How does a binder hold on to a patch of protein that is neither simply greasy nor simply charged? On the helices and loops of this site, arginines and aspartates lie among leucines and an aromatic ring. A partner has to cover nonpolar surface without stranding the charges beside it.

Our target is the sulfur relay protein TusB/DsrH from Spongiibacter: MTLHILQTRQSLQRALPAIAAEDCLLLLADACYLALSDTLPKSHSVYALTDDAILRGITLPDTISGIDMAEFVELSGQHTHSASW

Our starting binder is a nanobody of 118 residues: QVQLQESGGGLVQAGGSLRLSCAASGYTSGIDIMGWYRQAPGKEREFVAAIDYDGTTYYADSVKGRFTISRDNAKNTVYLQMNSLKPEDTAVYYCAAEETGEITYIYWGQGTQVTVSS

Every structure and binding effect here comes from a model, and experiments might tell a different story. Residues are numbered sequentially along each chain, with no antibody numbering scheme. Each trial mutates the best design so far, the incumbent, and is judged against it.

## Trial 1

We begin in the nanobody's CDR3 with I106->R, trading a hydrocarbon side chain for a long, positive one. The starting design has no reliable placement on the target, so we cannot say what I106 touches.

Predicted affinity falls. The variant has no reliable placement either, which leaves no contacts to explain the loss.

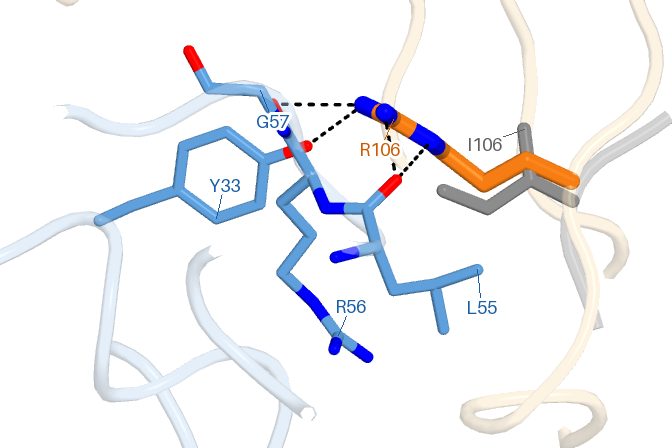
I106->R near target Y33, L55, R56 and G57, with the old side chain gray, the new one orange and target residues blue. Throughout, dashed lines are the polar contacts of just the one model drawn; the text counts only contacts that most of the models share.

## Trial 2

Back on the starting design, Y59->R replaces a CDR2 tyrosine with no known partner.

The mutation is predicted to be neutral. The binding geometry is still undefined, and we keep the starting design.

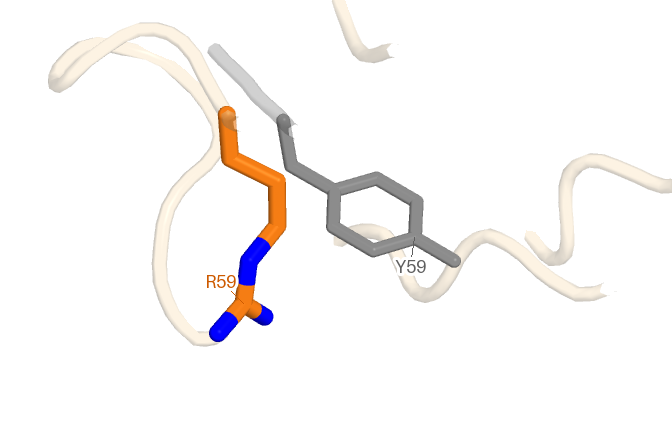
Y59->R, with no target residue close enough to be drawn.

## Trial 3

Now take I33->T in CDR1, together with E98->G and T104->R in CDR3. None of the old residues has an assignable contact.

The result is a predicted loss. No convincing complex emerges, and we cannot divide the blame among the mutations.

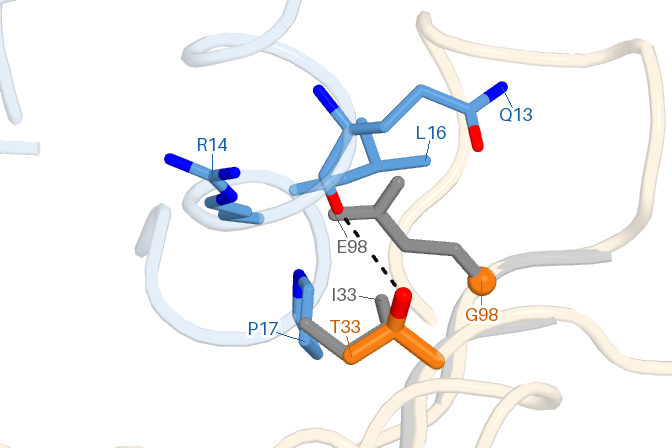
I33->T and E98->G, overlaid on the variant's pose, with target Q13, R14, L16 and P17.

## Trial 4

D52->W exchanges a small CDR2 acid, again without a known partner, for the largest aromatic side chain.

The modelled interaction gets stronger, and this variant becomes the incumbent. We now have a pose to read, in which W52 lies against target R9 and Y33. A broad indole ring suits both an arginine and another ring, so it plausibly gives the nanobody an anchor.

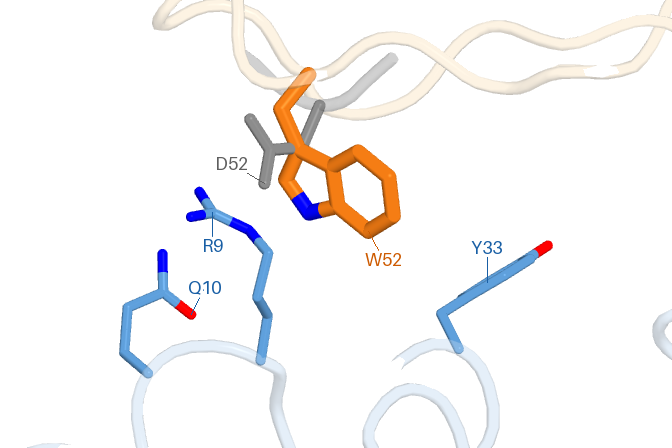
D52->W beside target R9, Q10 and Y33.

## Trial 5

Next come W52->I, T56->Y and E98->Y. The binder's W52 covers target R9 and Y33, its T56 lies against that arginine and hydrogen-bonds to it, and its E98 sits near the like charge of target D30.

Predicted affinity falls sharply, and the model can no longer place the binder. Any relief from removing the repulsion may be outweighed by disturbing two partners of the arginine.

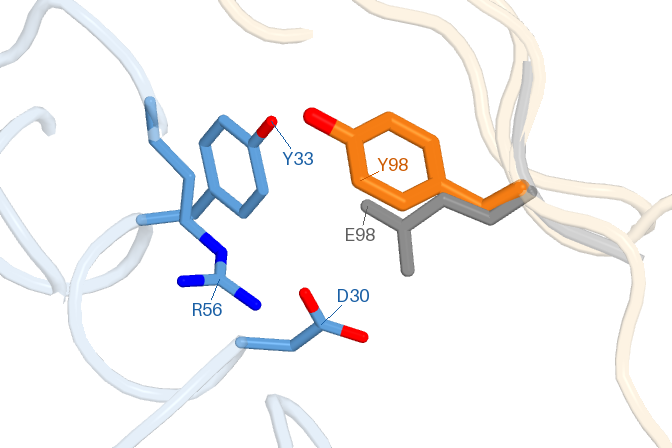
E98->Y, overlaid on the incumbent's pose, near target D30, Y33 and R56.

## Trial 6

We try I106->R on the tryptophan-bearing incumbent, where the isoleucine rests against target L55.

This is predicted to be severely damaging, and the pose becomes uncertain. A likely reason is that a charged group is a poor substitute in a contact between hydrocarbons, especially with target R56 next door.

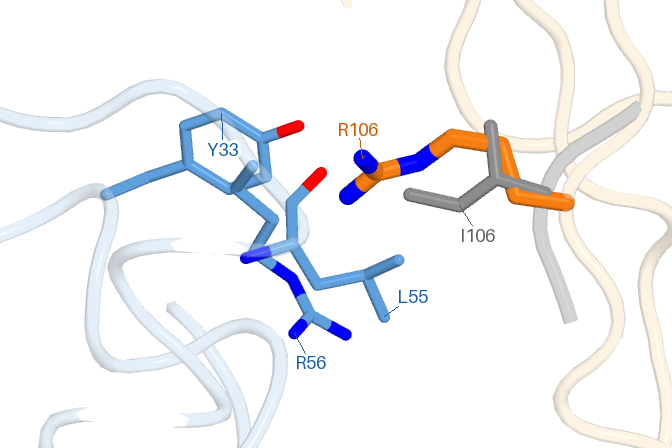
I106->R, overlaid on the incumbent's pose, near target Y33, L55 and R56.

## Trial 7

Here W52->D comes with Y53->R in CDR2 and T104->V in CDR3. Of the old residues, only the tryptophan makes steady contact, with target R9 and Y33.

We get a large predicted loss and no dependable pose. Undoing the mutation that first gave us a pose is the natural suspect, though its companions may contribute.

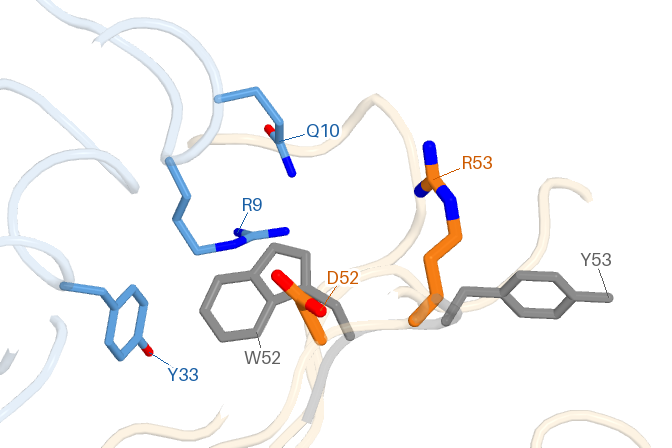
W52->D and Y53->R with target R9, Q10 and Y33.

## Trial 8

Consider W52->Q, I103->A and I106->T. The tryptophan sits on target R9 and Y33. In CDR3, the binder's I103 touches target A29 and hydrogen-bonds through its backbone to target R56, while its I106 meets target L55.

The modelled interaction gets much weaker, with no settled geometry. All three side chains shrink, so lost nonpolar packing is a reasonable explanation.

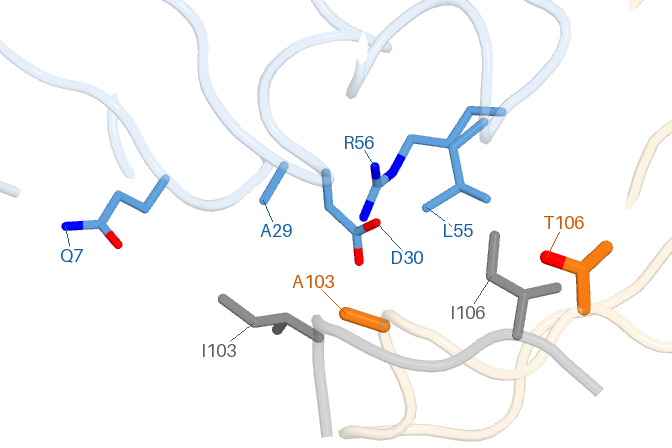
I103->A and I106->T with target Q7, A29, D30, L55 and R56.

## Trial 9

This trial combines W52->Y, Y58->V and E98->Y. The binder's W52 and Y58, both in CDR2, press on target R9 and Y33, and its E98 is the acid near target D30.

The set is predicted to be strongly deleterious, and the binder loses its defined position. One ring gets smaller and another disappears, which may leave too little cover for the target's arginine and tyrosine.

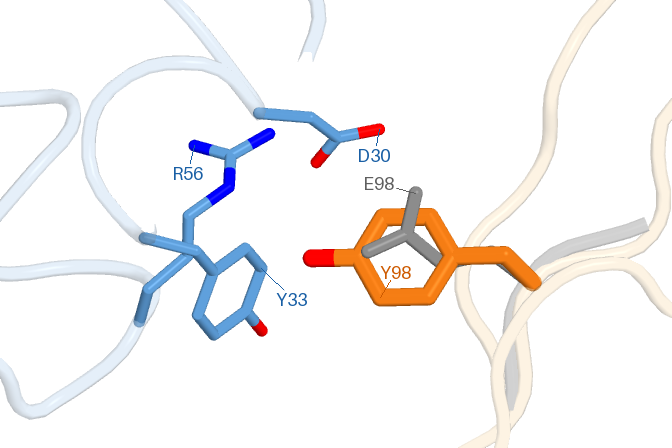
E98->Y, overlaid on the incumbent's pose, beside target D30, Y33 and R56.

## Trial 10

W52->K, T56->D and Y58->E put charges into CDR2. All three old residues contact target R9, and the two aromatics also reach target Y33.

Predicted affinity drops, and no trustworthy pose remains. Acids can pair with arginine, but here they apparently do not make up for losing two rings and adding a lysine near that positive charge.

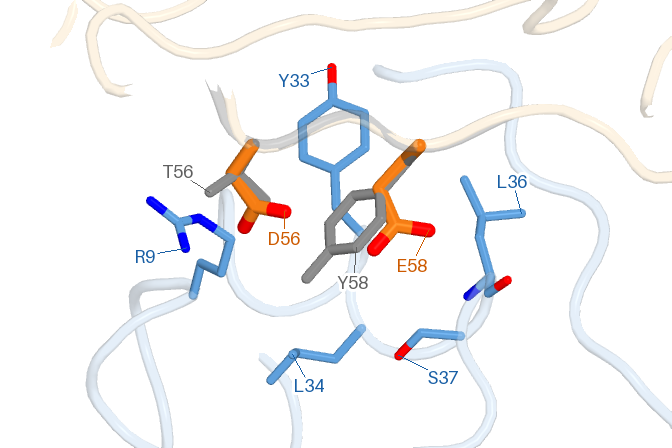
Y58->E and T56->D, overlaid on the incumbent's pose, with target R9, Y33, L34, L36 and S37.

## Trial 11

I33->F enlarges a CDR1 side chain that only grazes target D30.

The modelled interaction weakens, and the variant cannot be placed with confidence. Perhaps the ring lacks room in the arrangement built around the binder's W52, but the contacts do not establish that.

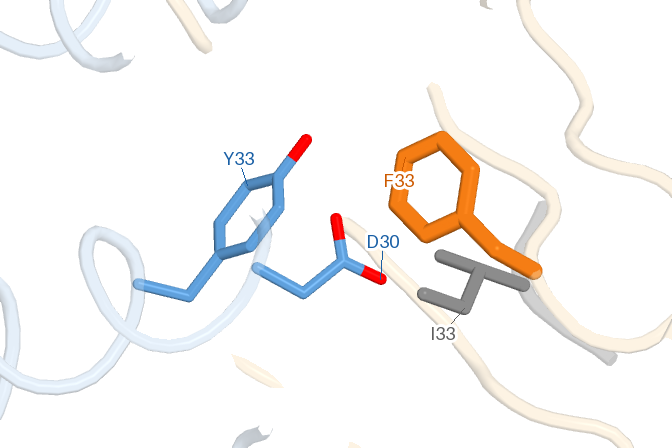
I33->F near target D30 and Y33.

## Trial 12

Now we make Y58->R, E98->G and I103->V. The tyrosine lies on target R9 and Y33, the glutamate is close to target D30, and the isoleucine meets target A29 and, through its backbone, R56.

A steep predicted loss follows, along with an unresolved pose. Setting an arginine against the target's own could be costly, and glycine may loosen CDR3. Notice that removing the binder's E98 has not rescued any combination so far.

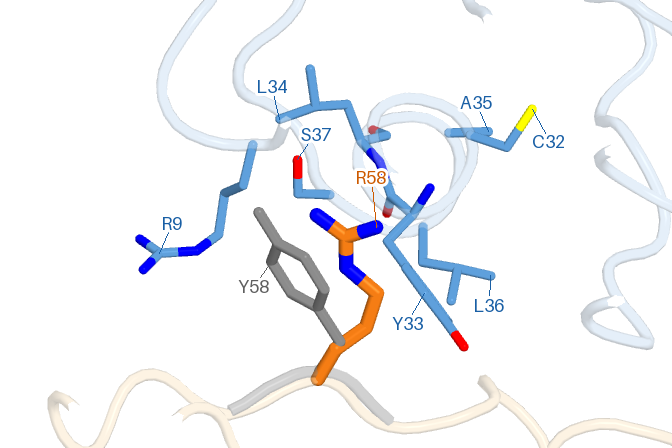
Y58->R, overlaid on the incumbent's pose, with target R9 and the stretch from C32 to S37.

## Trial 13

Three familiar mutations come together: I33->F, W52->D and Y59->R. In the incumbent, the binder's I33 brushes target D30, its W52 covers target R9 and Y33, and its Y59 has no steady partner.

Predicted affinity rises greatly, and we have a new incumbent with a shifted pose. The binder's F33 now provides a ring against target R9 and Y33. Its D52 lies along that arginine and forms a salt bridge with it, as do its D32 and E98. Its R59 makes a backbone-to-backbone hydrogen bond with target L36, and its Y58 gains contact with target L34.

Some contacts are given up: the binder's D54 and T56 lose their bonds to target R9, and its F47 stops packing against target G57.

Why might this work when each mutation has appeared before without benefit? Plausibly, phenylalanine takes over the aromatic role while the small, restored aspartate makes room and supplies charge. The credit belongs to the combination.

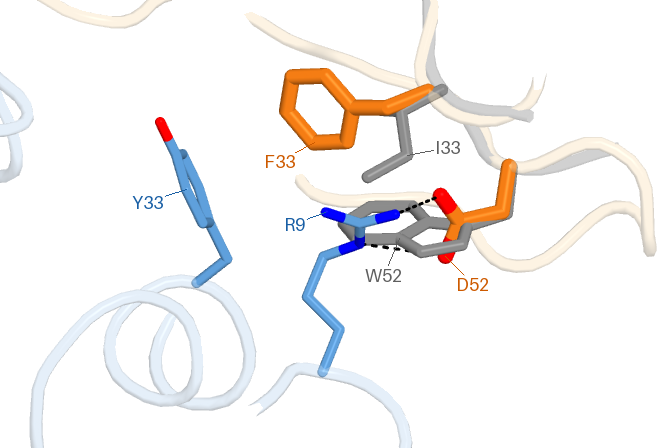
W52->D and I33->F, with the old binder overlaid on the new pose, beside target R9 and Y33.

## Trial 14

D32->N removes the charge from a CDR1 residue that forms a salt bridge with target R9, while preserving its size.

The mutation is predicted to be tolerated, with no real gain, so the aspartate stays. The asparagine only skims target R9 and Q10. This salt bridge seems dispensable, perhaps because the binder's D52 and E98 are there to balance the arginine.

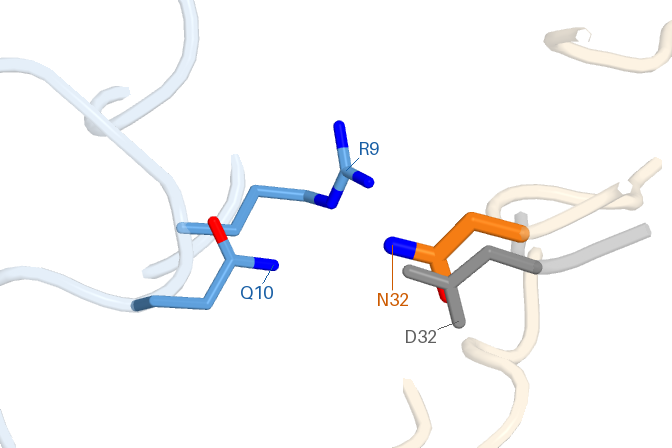
D32->N beside target R9 and Q10.

## Trial 15

Y58->W enlarges a binder ring that nestles among target R9, Y33, L34 and S37.

The model predicts a heavy loss and no longer settles on a pose. Being aromatic is evidently not enough here. With so many neighbours, the space probably fits tyrosine closely and cannot take the wider indole.

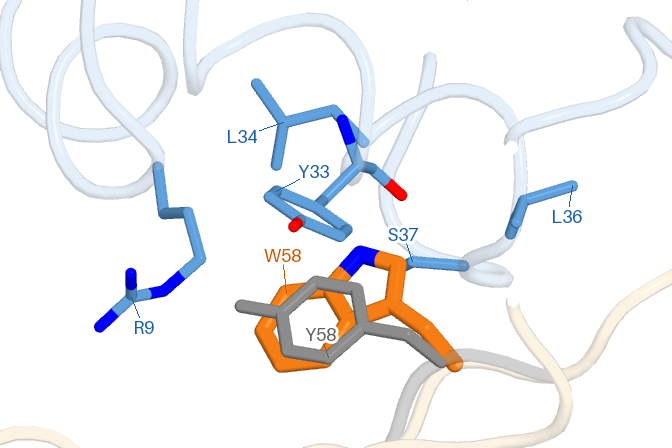
Y58->W, overlaid on the incumbent's pose, among target R9, Y33, L34, L36 and S37.

## Trial 16

We return to I106->R. In the present pose, this CDR3 isoleucine has no lasting contact with the target.

This time the mutation is predicted to be beneficial, and it joins the incumbent. The arginine hydrogen-bonds to target Y33. In trial 6 it displaced a nonpolar contact, whereas here there is none to sacrifice, and its length lets it reach a polar partner. That difference probably explains the reversal.

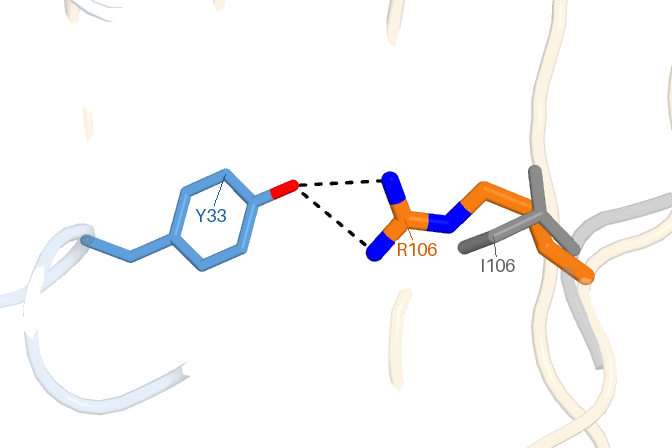
I106->R next to target Y33.

## Trial 17

T56->Y puts a large ring at a CDR2 position that lightly touches target S37 and T39.

Predicted affinity plunges, and the pose is no longer reliable. Light contact need not mean spare room: the tyrosine may crowd this target loop or disturb the shape of CDR2.

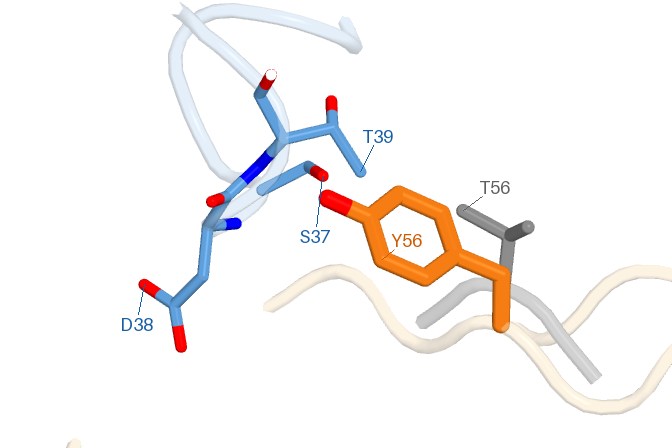
T56->Y, overlaid on the incumbent's pose, near target S37, D38 and T39.

## Trial 18

R59->Y and R106->I restore two starting residues, while T100->L changes CDR3. The binder's R59 shares a backbone hydrogen bond with target L36, its R106 bonds to target Y33, and its T100 has no steady partner.

Together they are predicted to be highly damaging. The binder's Y59 keeps the backbone bond, but neither L100 nor I106 engages the target. Losing the bond to target Y33 probably contributes, in line with trial 16, though the contacts do not clearly account for so large a drop.

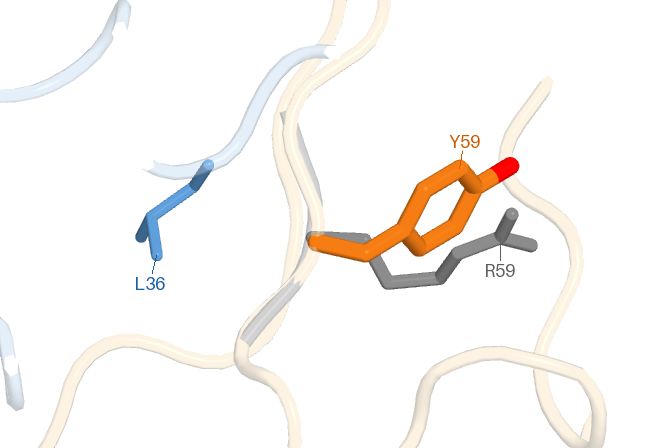
R59->Y beside target L36.

## What the target asks for

The best design overall comes from trial 16. It carries I33->F, Y59->R and I106->R, with position 52 back at its original aspartate, and its predicted affinity is far above that of the start.

Its sequence is: QVQLQESGGGLVQAGGSLRLSCAASGYTSGIDFMGWYRQAPGKEREFVAAIDYDGTTYRADSVKGRFTISRDNAKNTVYLQMNSLKPEDTAVYYCAAEETGEITYRYWGQGTQVTVSS

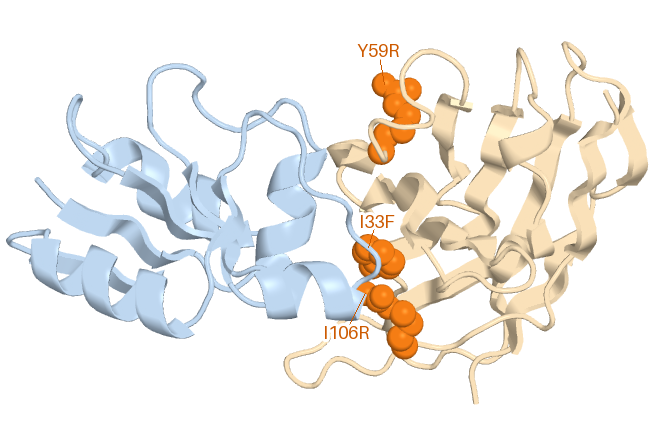
The final complex, with the target pale blue, the binder pale orange and the side chains that differ from the start as orange spheres.

The confidently modelled interface centres on target R9 and Y33. The predictions favor covering both with aromatic rings, phenylalanine at binder position 33 and tyrosine at 58, then satisfying their polar ends. For target R9, that means acids at binder positions 52 and 98, even though the latter remains near target D30. A further acid at 32 appears optional. For target Y33, it means hydrogen bonds from the binder's R106 and framework Y37.

Around this centre, the binder's R59 pairs backbones with target L36, although that bond does not itself require arginine. The framework extends the interface: F47 lies on target Y33 and L36 and makes a backbone hydrogen bond with target G57, D61 rests against target P61, and K64 forms a salt bridge with target D38. These framework positions are untested by mutation.

The predictions argue against bulkier side chains at binder positions 56 and 58, and against stripping away the rings over the target's arginine and tyrosine without replacing them. Above all, they favor choosing each side chain for the pose it will occupy, since the same arginine at binder position 106 is predicted to hurt where it displaces nonpolar packing and to help where it can reach the target's tyrosine.